Scientist: The target is a DUF4168 domain-containing protein from unclassified Betaproteobacteria.

Its sequence: MKPLLMALLLAVPLPPMAMDVQEAKDYLGQEYAHCANWFLIMREVAARSFPPGLDRNMAMAQQEELAQAAFERSAEATSRETALARAKASMESMKARMQNSLDNLPVIADEYAYPCKALMDSPEARLQFWLEQK

The starting nanobody: QVQLVESGGGLVQVGGSLRLSCVVSGSSIFLYTIGWYRQAPGKRREMVADILGNEEIDYAGSVKGRFTISRDNAKKTSYLQMNNVKPEDTGVYYCRLEGFFEYWGQGTQVTVSS

Structure prediction before any mutation:
Amino acid sequence: MKPLLMALLLAVPLPPMAMDVQEAKDYLGQEYAHCANWFLIMREVAARSFPPGLDRNMAMAQQEELAQAAFERSAEATSRETALARAKASMESMKARMQNSLDNLPVIADEYAYPCKALMDSPEARLQFWLEQK
Amino acid sequence: QVQLVESGGGLVQVGGSLRLSCVVSGSSIFLYTIGWYRQAPGKRREMVADILGNEEIDYAGSVKGRFTISRDNAKKTSYLQMNNVKPEDTGVYYCRLEGFFEYWGQGTQVTVSS
């Protein structure tokens, strides 16, 4: 009886190792901090892509609003202090990769353009992605 | 357009106090580093104080304990409180905003009289 019960218990599949919810939120917080800086870079792009006027002002304001929203979500997922530290490190990394020139925007664009849009539009889908890792 | 406007400069006696302000327009500042720099006649521009987006502060050794930098993100403003000023503090004080690009104000003159 004991050996058979032990064998039955060992034969039951263990649930897959799921990432802790707080750990998944921590990864999300890091992504939001990266995206906040991506949107600040896109604000600089908007400032240079439009002539002076309402269209430029609206495009710049949209990017600033996205940057603030992404930062607030990063801070909520972790802490304001952690989000600020991550945002500082992220901007330094992006500047270095682009060699301080918007002419090199394509070096990072695939990493951030669509993924940041998707993250802002569907945060629950991205949280689920992280919960299913490791 | 991002613009930085310094104010509060002027004449101050040795040992006195002065408060400089830097107002930023055309951008938020909460993720950016703000710095104060100064240039004395015949010298290179030097860092005085930096306040980072995470509110870490760094001071030049020559002003530590006498000057205090702060920021108010809601007002898009940085302040430099200058206490116990010395003749070597004389110069033009510039505000710097650093994000992807760096932006500078036009400066405000501080003259320390003996």

Colleague: Every structure and every change in binding here is computed, not measured.

Scientist: The first trial is G99D in CDR3, where the glycine backbone hydrogen-bonds to target Lys95. Does it weaken or strengthen the association?

Colleague: It is predicted to weaken it, so the starting design remains our template, the best so far. No reliable pose emerges; perhaps this turn cannot accommodate a side chain.

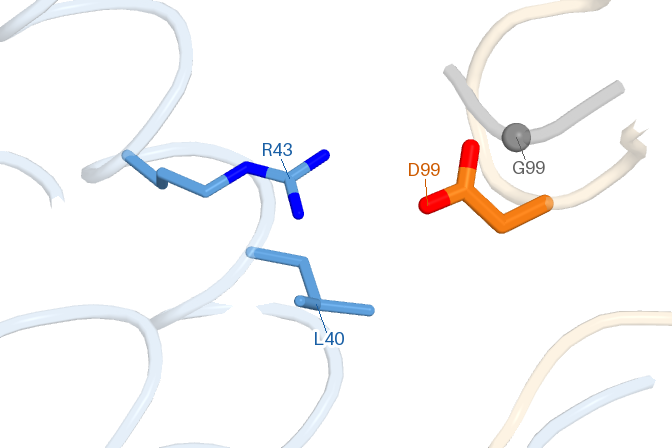
G99D with target Leu40 and Arg43, showing the old residue in gray, the new in orange and the target's in blue. Each close-up shows one of several predicted models, with close polar atoms joined by dashes; the text follows the consensus of the predictions, so the two can differ.

Scientist: L52D replaces a CDR2 leucine resting against target Lys88. Is it likely to gain or lose affinity?

Colleague: Likely neither; predicted affinity holds, and the template stays. Aspartate only grazes Lys88, and among other shifts, binder Glu98 loses its salt bridge to target Lys95. A nearby opposite charge guarantees no gain.

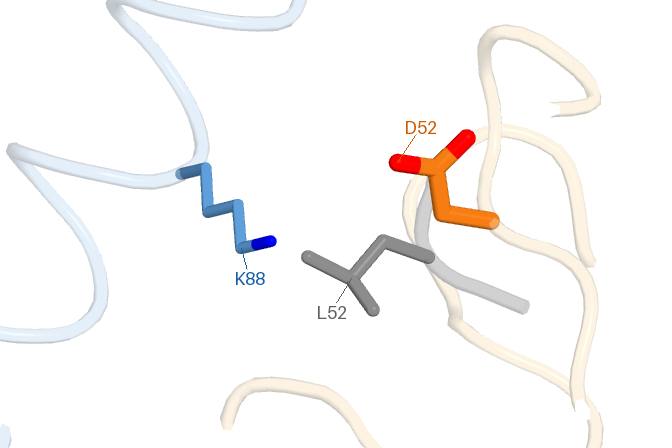
L52D with target Lys88.

Scientist: In CDR1, Leu31 lies against target Leu40 and Phe71. Is L31S a gain or a loss?

Colleague: A predicted loss, with no dependable pose. Small, polar serine probably leaves that hydrophobic patch poorly covered.

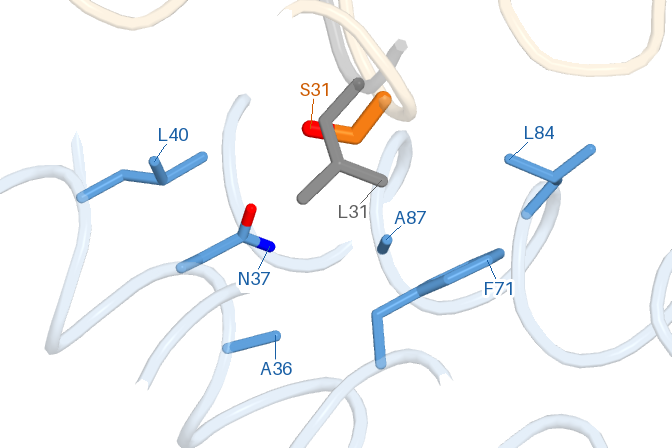
L31S with target residues including Leu40, Phe71 and Ala87.

Scientist: Phe101 in CDR3 contacts target Glu44, Arg48 and Leu102. Should F101W go into affinity maturation?

Colleague: Optional; predicted binding is about the same, so the template keeps phenylalanine. Tryptophan meets Glu44 and Leu102 but not Arg48, and its extra bulk seems to add nothing.

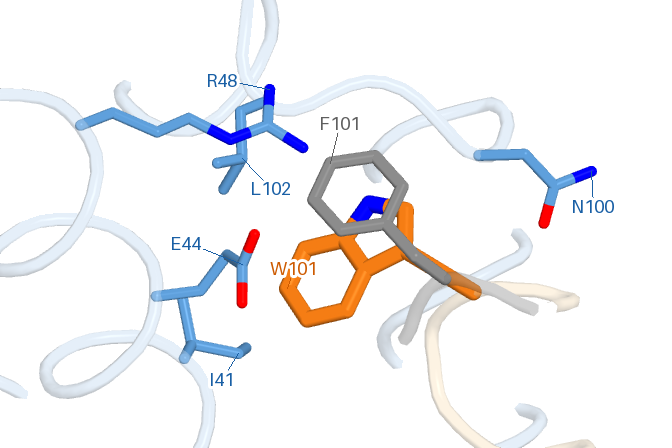
F101W with target residues including Glu44, Arg48 and Leu102.

Scientist: Ser27 in CDR1 just brushes target Arg43 and Glu64. Does S27H outperform the template?

Colleague: No, it is predicted to underperform and cannot be placed reliably. Serine's faint contacts don't explain why.

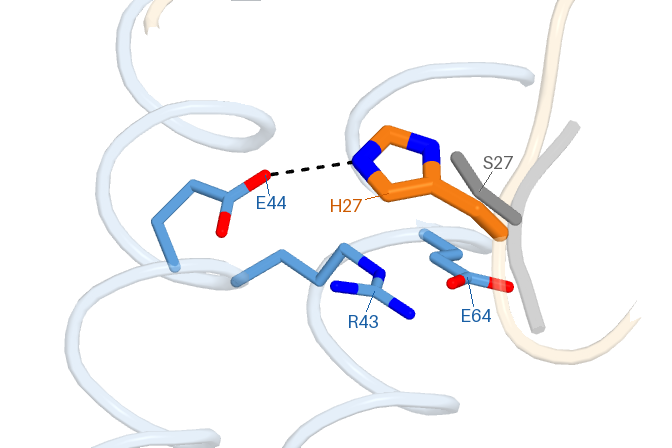
S27H with target Arg43, Glu44 and Glu64.

Scientist: Tyr103 in CDR3 hydrogen-bonds to target Glu44. Is Y103F expected to enhance or reduce affinity?

Colleague: It is expected to reduce it, and the pose is uncertain. Only the hydroxyl is removed, which suggests that its bond to the carboxylate matters.

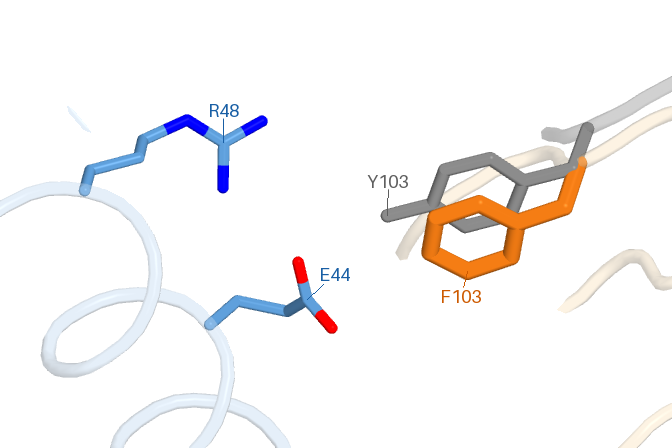
Y103F with target Glu44 and Arg48.

Scientist: F30Q replaces a CDR1 ring lying against target Gln68 and Phe71. Does that weaken or strengthen the association?

Colleague: Neither, by the prediction, and the template stands. Glutamine lightly touches target Gln68, Arg80 and Leu84, so the ring appears dispensable.

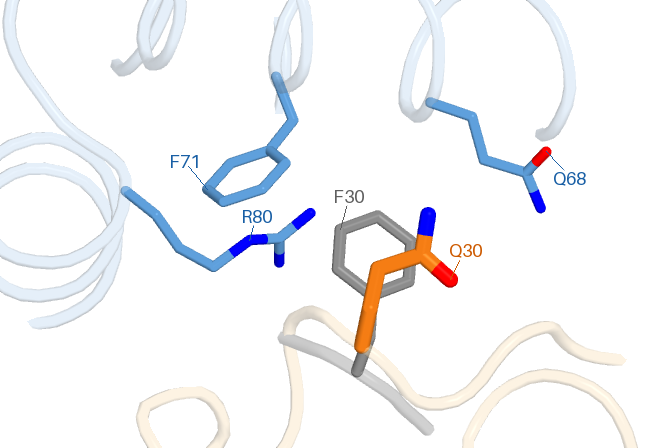
F30Q with target Gln68, Phe71 and Arg80.

Scientist: Back to binder Tyr103 and its hydrogen bond to target Glu44: is Y103Q likely to gain or lose affinity?

Colleague: It is predicted to lose affinity, with no trustworthy pose. Glutamine can donate hydrogen bonds but is shorter and more flexible. Both replacements together suggest a need for the hydroxyl and the ring that positions it.

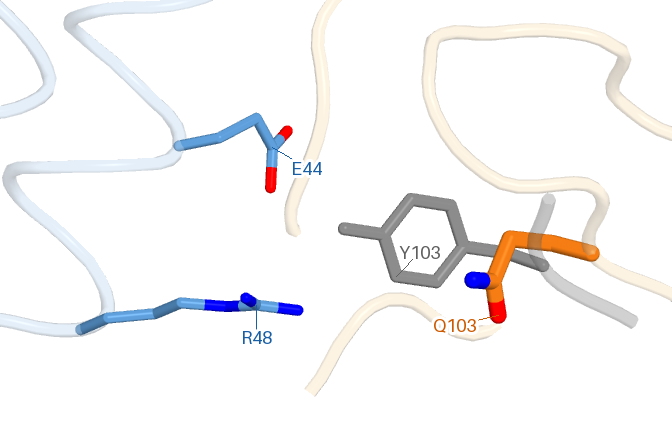
Y103Q with target Glu44 and Arg48.

Scientist: F101L removes the binder ring that meets target Glu44, Arg48 and Leu102. A gain or a loss, in your view?

Colleague: A predicted gain, and it becomes the template. Leucine only skims Glu44 and Leu102, so added contact isn't the explanation. A smaller side chain may let the loop settle more easily.

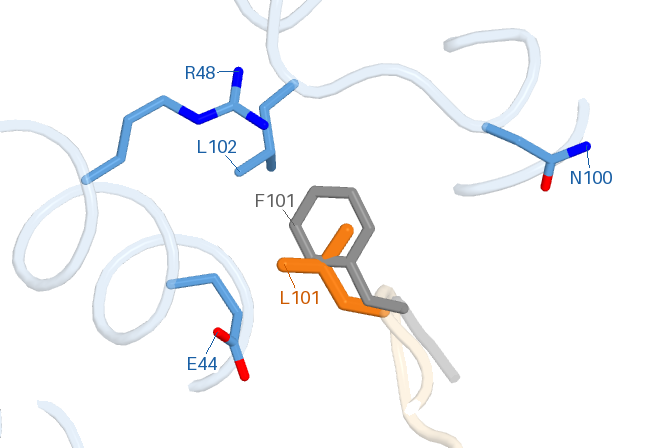
F101L with target Glu44, Arg48, Asn100 and Leu102.

Scientist: In this template, CDR1's Tyr32 leans on target Leu40 and hydrogen-bonds to target Glu44. Should Y32K go forward?

Colleague: Yes; it boosts predicted binding and joins F101L in the template. The contacts don't explain the gain: lysine sits near the like charge of target Arg43, and binder Ser28 loses some contact with target Glu64.

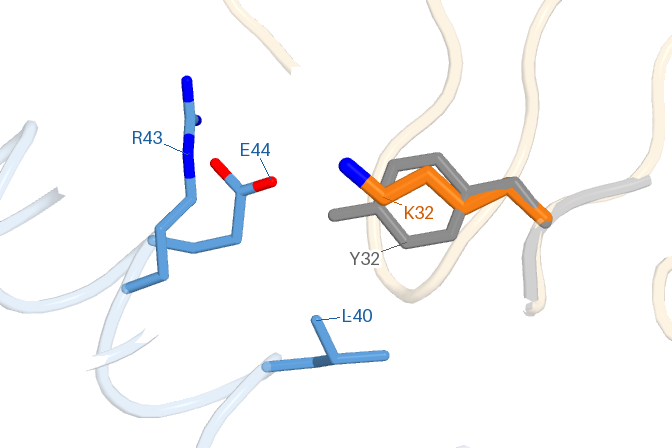
Y32K with target Leu40, Arg43 and Glu44.

Scientist: Binder Leu101 now rests on target Glu44. Does L101E outperform the template?

Colleague: No, it is predicted to fall far short, without a credible pose. Its carboxylate would probably repel Glu44, a problem that phenylalanine, tryptophan and leucine all avoid.

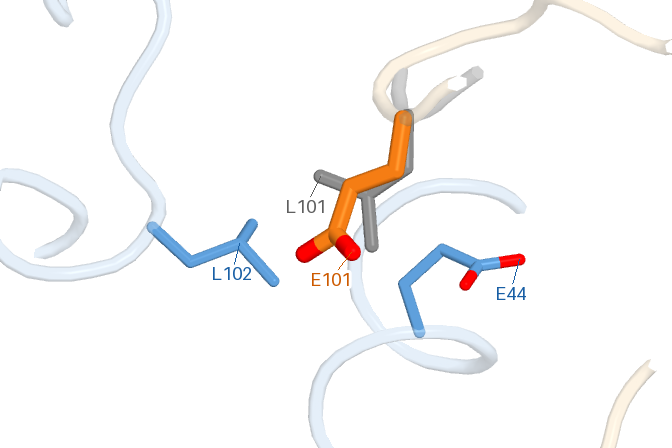
L101E with target Glu44 and Leu102.

Scientist: Phe100 in CDR3 nestles among target Ile41, Met91, Lys95, Met98, Asn100, Ser101 and Leu102. Is F100V expected to enhance or reduce affinity?

Colleague: It is expected to reduce it sharply, leaving the binder's placement unresolved. Valine is probably too short to fill this largely hydrophobic pocket.

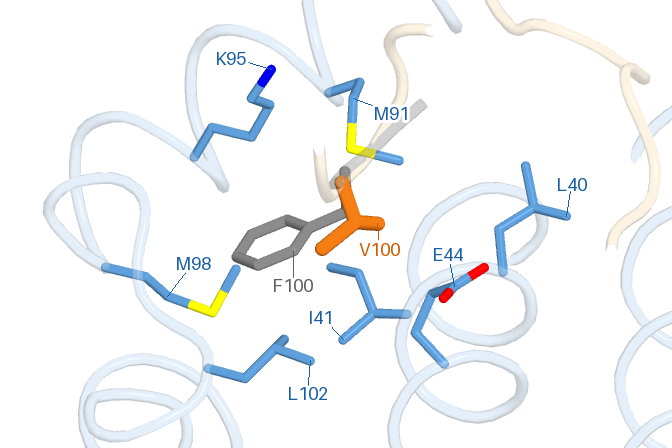
F100V with target residues including Ile41, Met91, Met98 and Leu102.

Scientist: Binder Phe30 still lies against target Gln68 and Phe71. Does F30T weaken or strengthen the association?

Colleague: It greatly weakens the modelled association, and no clear pose results. Glutamine is tolerated on the earlier template, so the trouble may be threonine's short, branched shape more than its polarity.

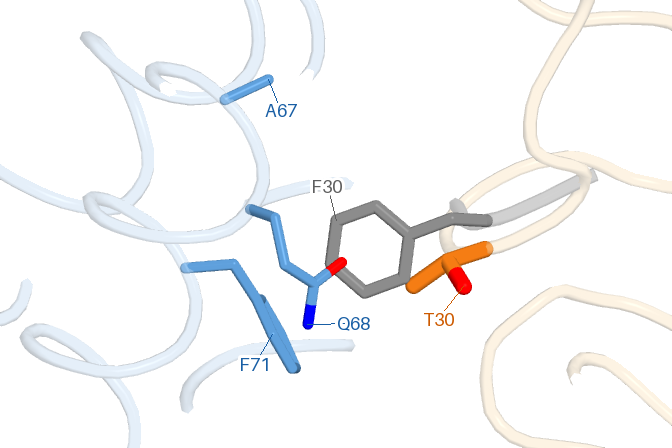
F30T with target Ala67, Gln68 and Phe71.

Scientist: Gly53 in CDR2 hardly reaches target Leu84. Is G53S likely to gain or lose affinity?

Colleague: It is predicted to gain, and enters the template. Serine grazes target Leu84 and Lys88, while binder Glu55 now settles against Leu84. The benefit may be indirect, through a steadier loop.

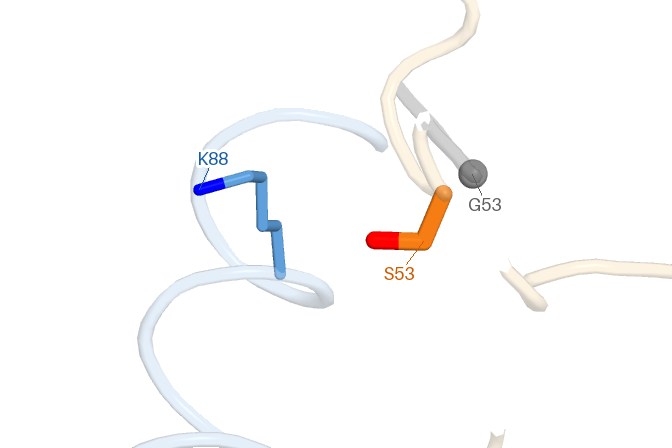
G53S with target Lys88.

Scientist: Binder Leu31 now fits against target Leu40, Phe71 and Ala87. Is L31Y a gain or a loss?

Colleague: A large predicted loss, with no convincing pose. Tyrosine is probably too bulky where serine is too small, pointing to a snug hydrophobic site.

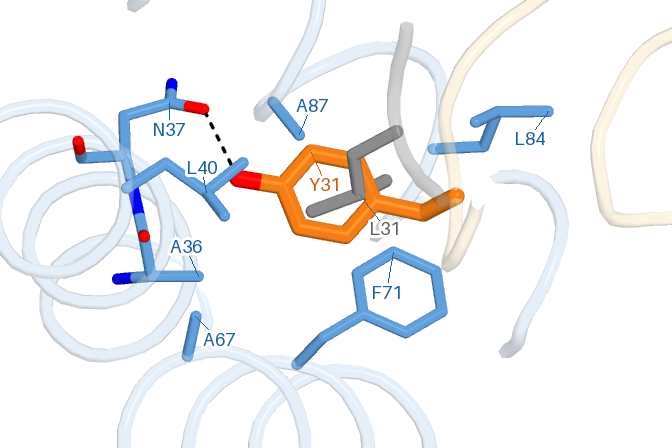
L31Y with target residues including Leu40, Phe71 and Ala87.

Scientist: S53R replaces the binder serine that grazes target Leu84 and Lys88. Should it go into affinity maturation?

Colleague: No; it severely undermines predicted binding. Arginine lies against Leu84, and binder Lys32 gains a salt bridge to target Glu44. However, binder Ser28 loses its backbone hydrogen bond to target Glu64, and binder Asn54 leaves Lys88. The long side chain may push the binder into a poorer fit.

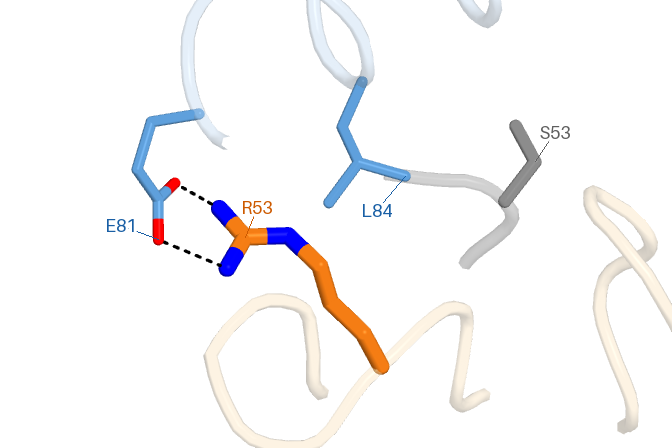
S53R with target Glu81 and Leu84, the old binder laid onto the new pose.

Scientist: Which design is best overall?

Colleague: The one carrying Y32K, G53S and F101L. It is predicted to bind far better than the start, with a confidently modelled interface.

Its sequence: QVQLVESGGGLVQVGGSLRLSCVVSGSSIFLKTIGWYRQAPGKRREMVADILSNEEIDYAGSVKGRFTISRDNAKKTSYLQMNNVKPEDTGVYYCRLEGFLEYWGQGTQVTVSS

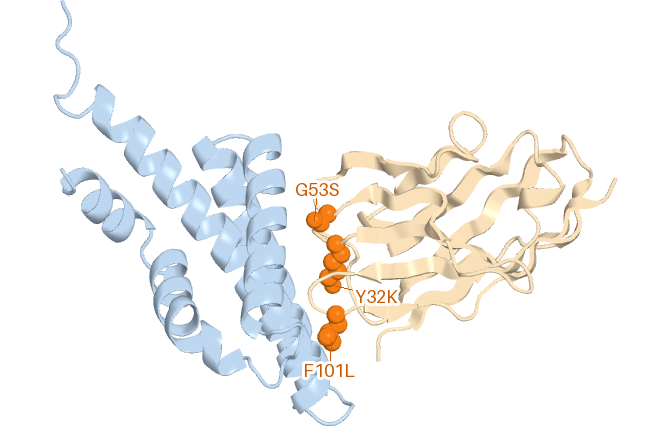
The final complex, with the target pale blue, the binder pale orange and side chains that differ from the start as orange spheres.

Scientist: What does this target want from a binder?

Colleague: The predictions favor two hydrophobic anchors on its mostly helical face: a large ring at binder position 100, among target Ile41, Met91, Met98 and Leu102, and leucine at 31, against target Leu40, Phe71 and Ala87. They also favor binder Tyr103 bonding to target Glu44. Around these, the backbones of binder Gly26, Ser28 and Gly99 bond to target Arg43, Glu64 and Lys95 respectively, while binder Glu55 and Glu98 form salt bridges with target Arg80 and Lys95.

The predicted gains come from residues making modest contact: leucine at binder position 101, lysine at 32 and serine at 53. Position 30 accepts phenylalanine or, on the starting design, glutamine. The predictions argue against shrinking either anchor, adding bulk at 27 or 31, placing an acid at 99 or 101, or putting threonine at 30 or arginine at 53.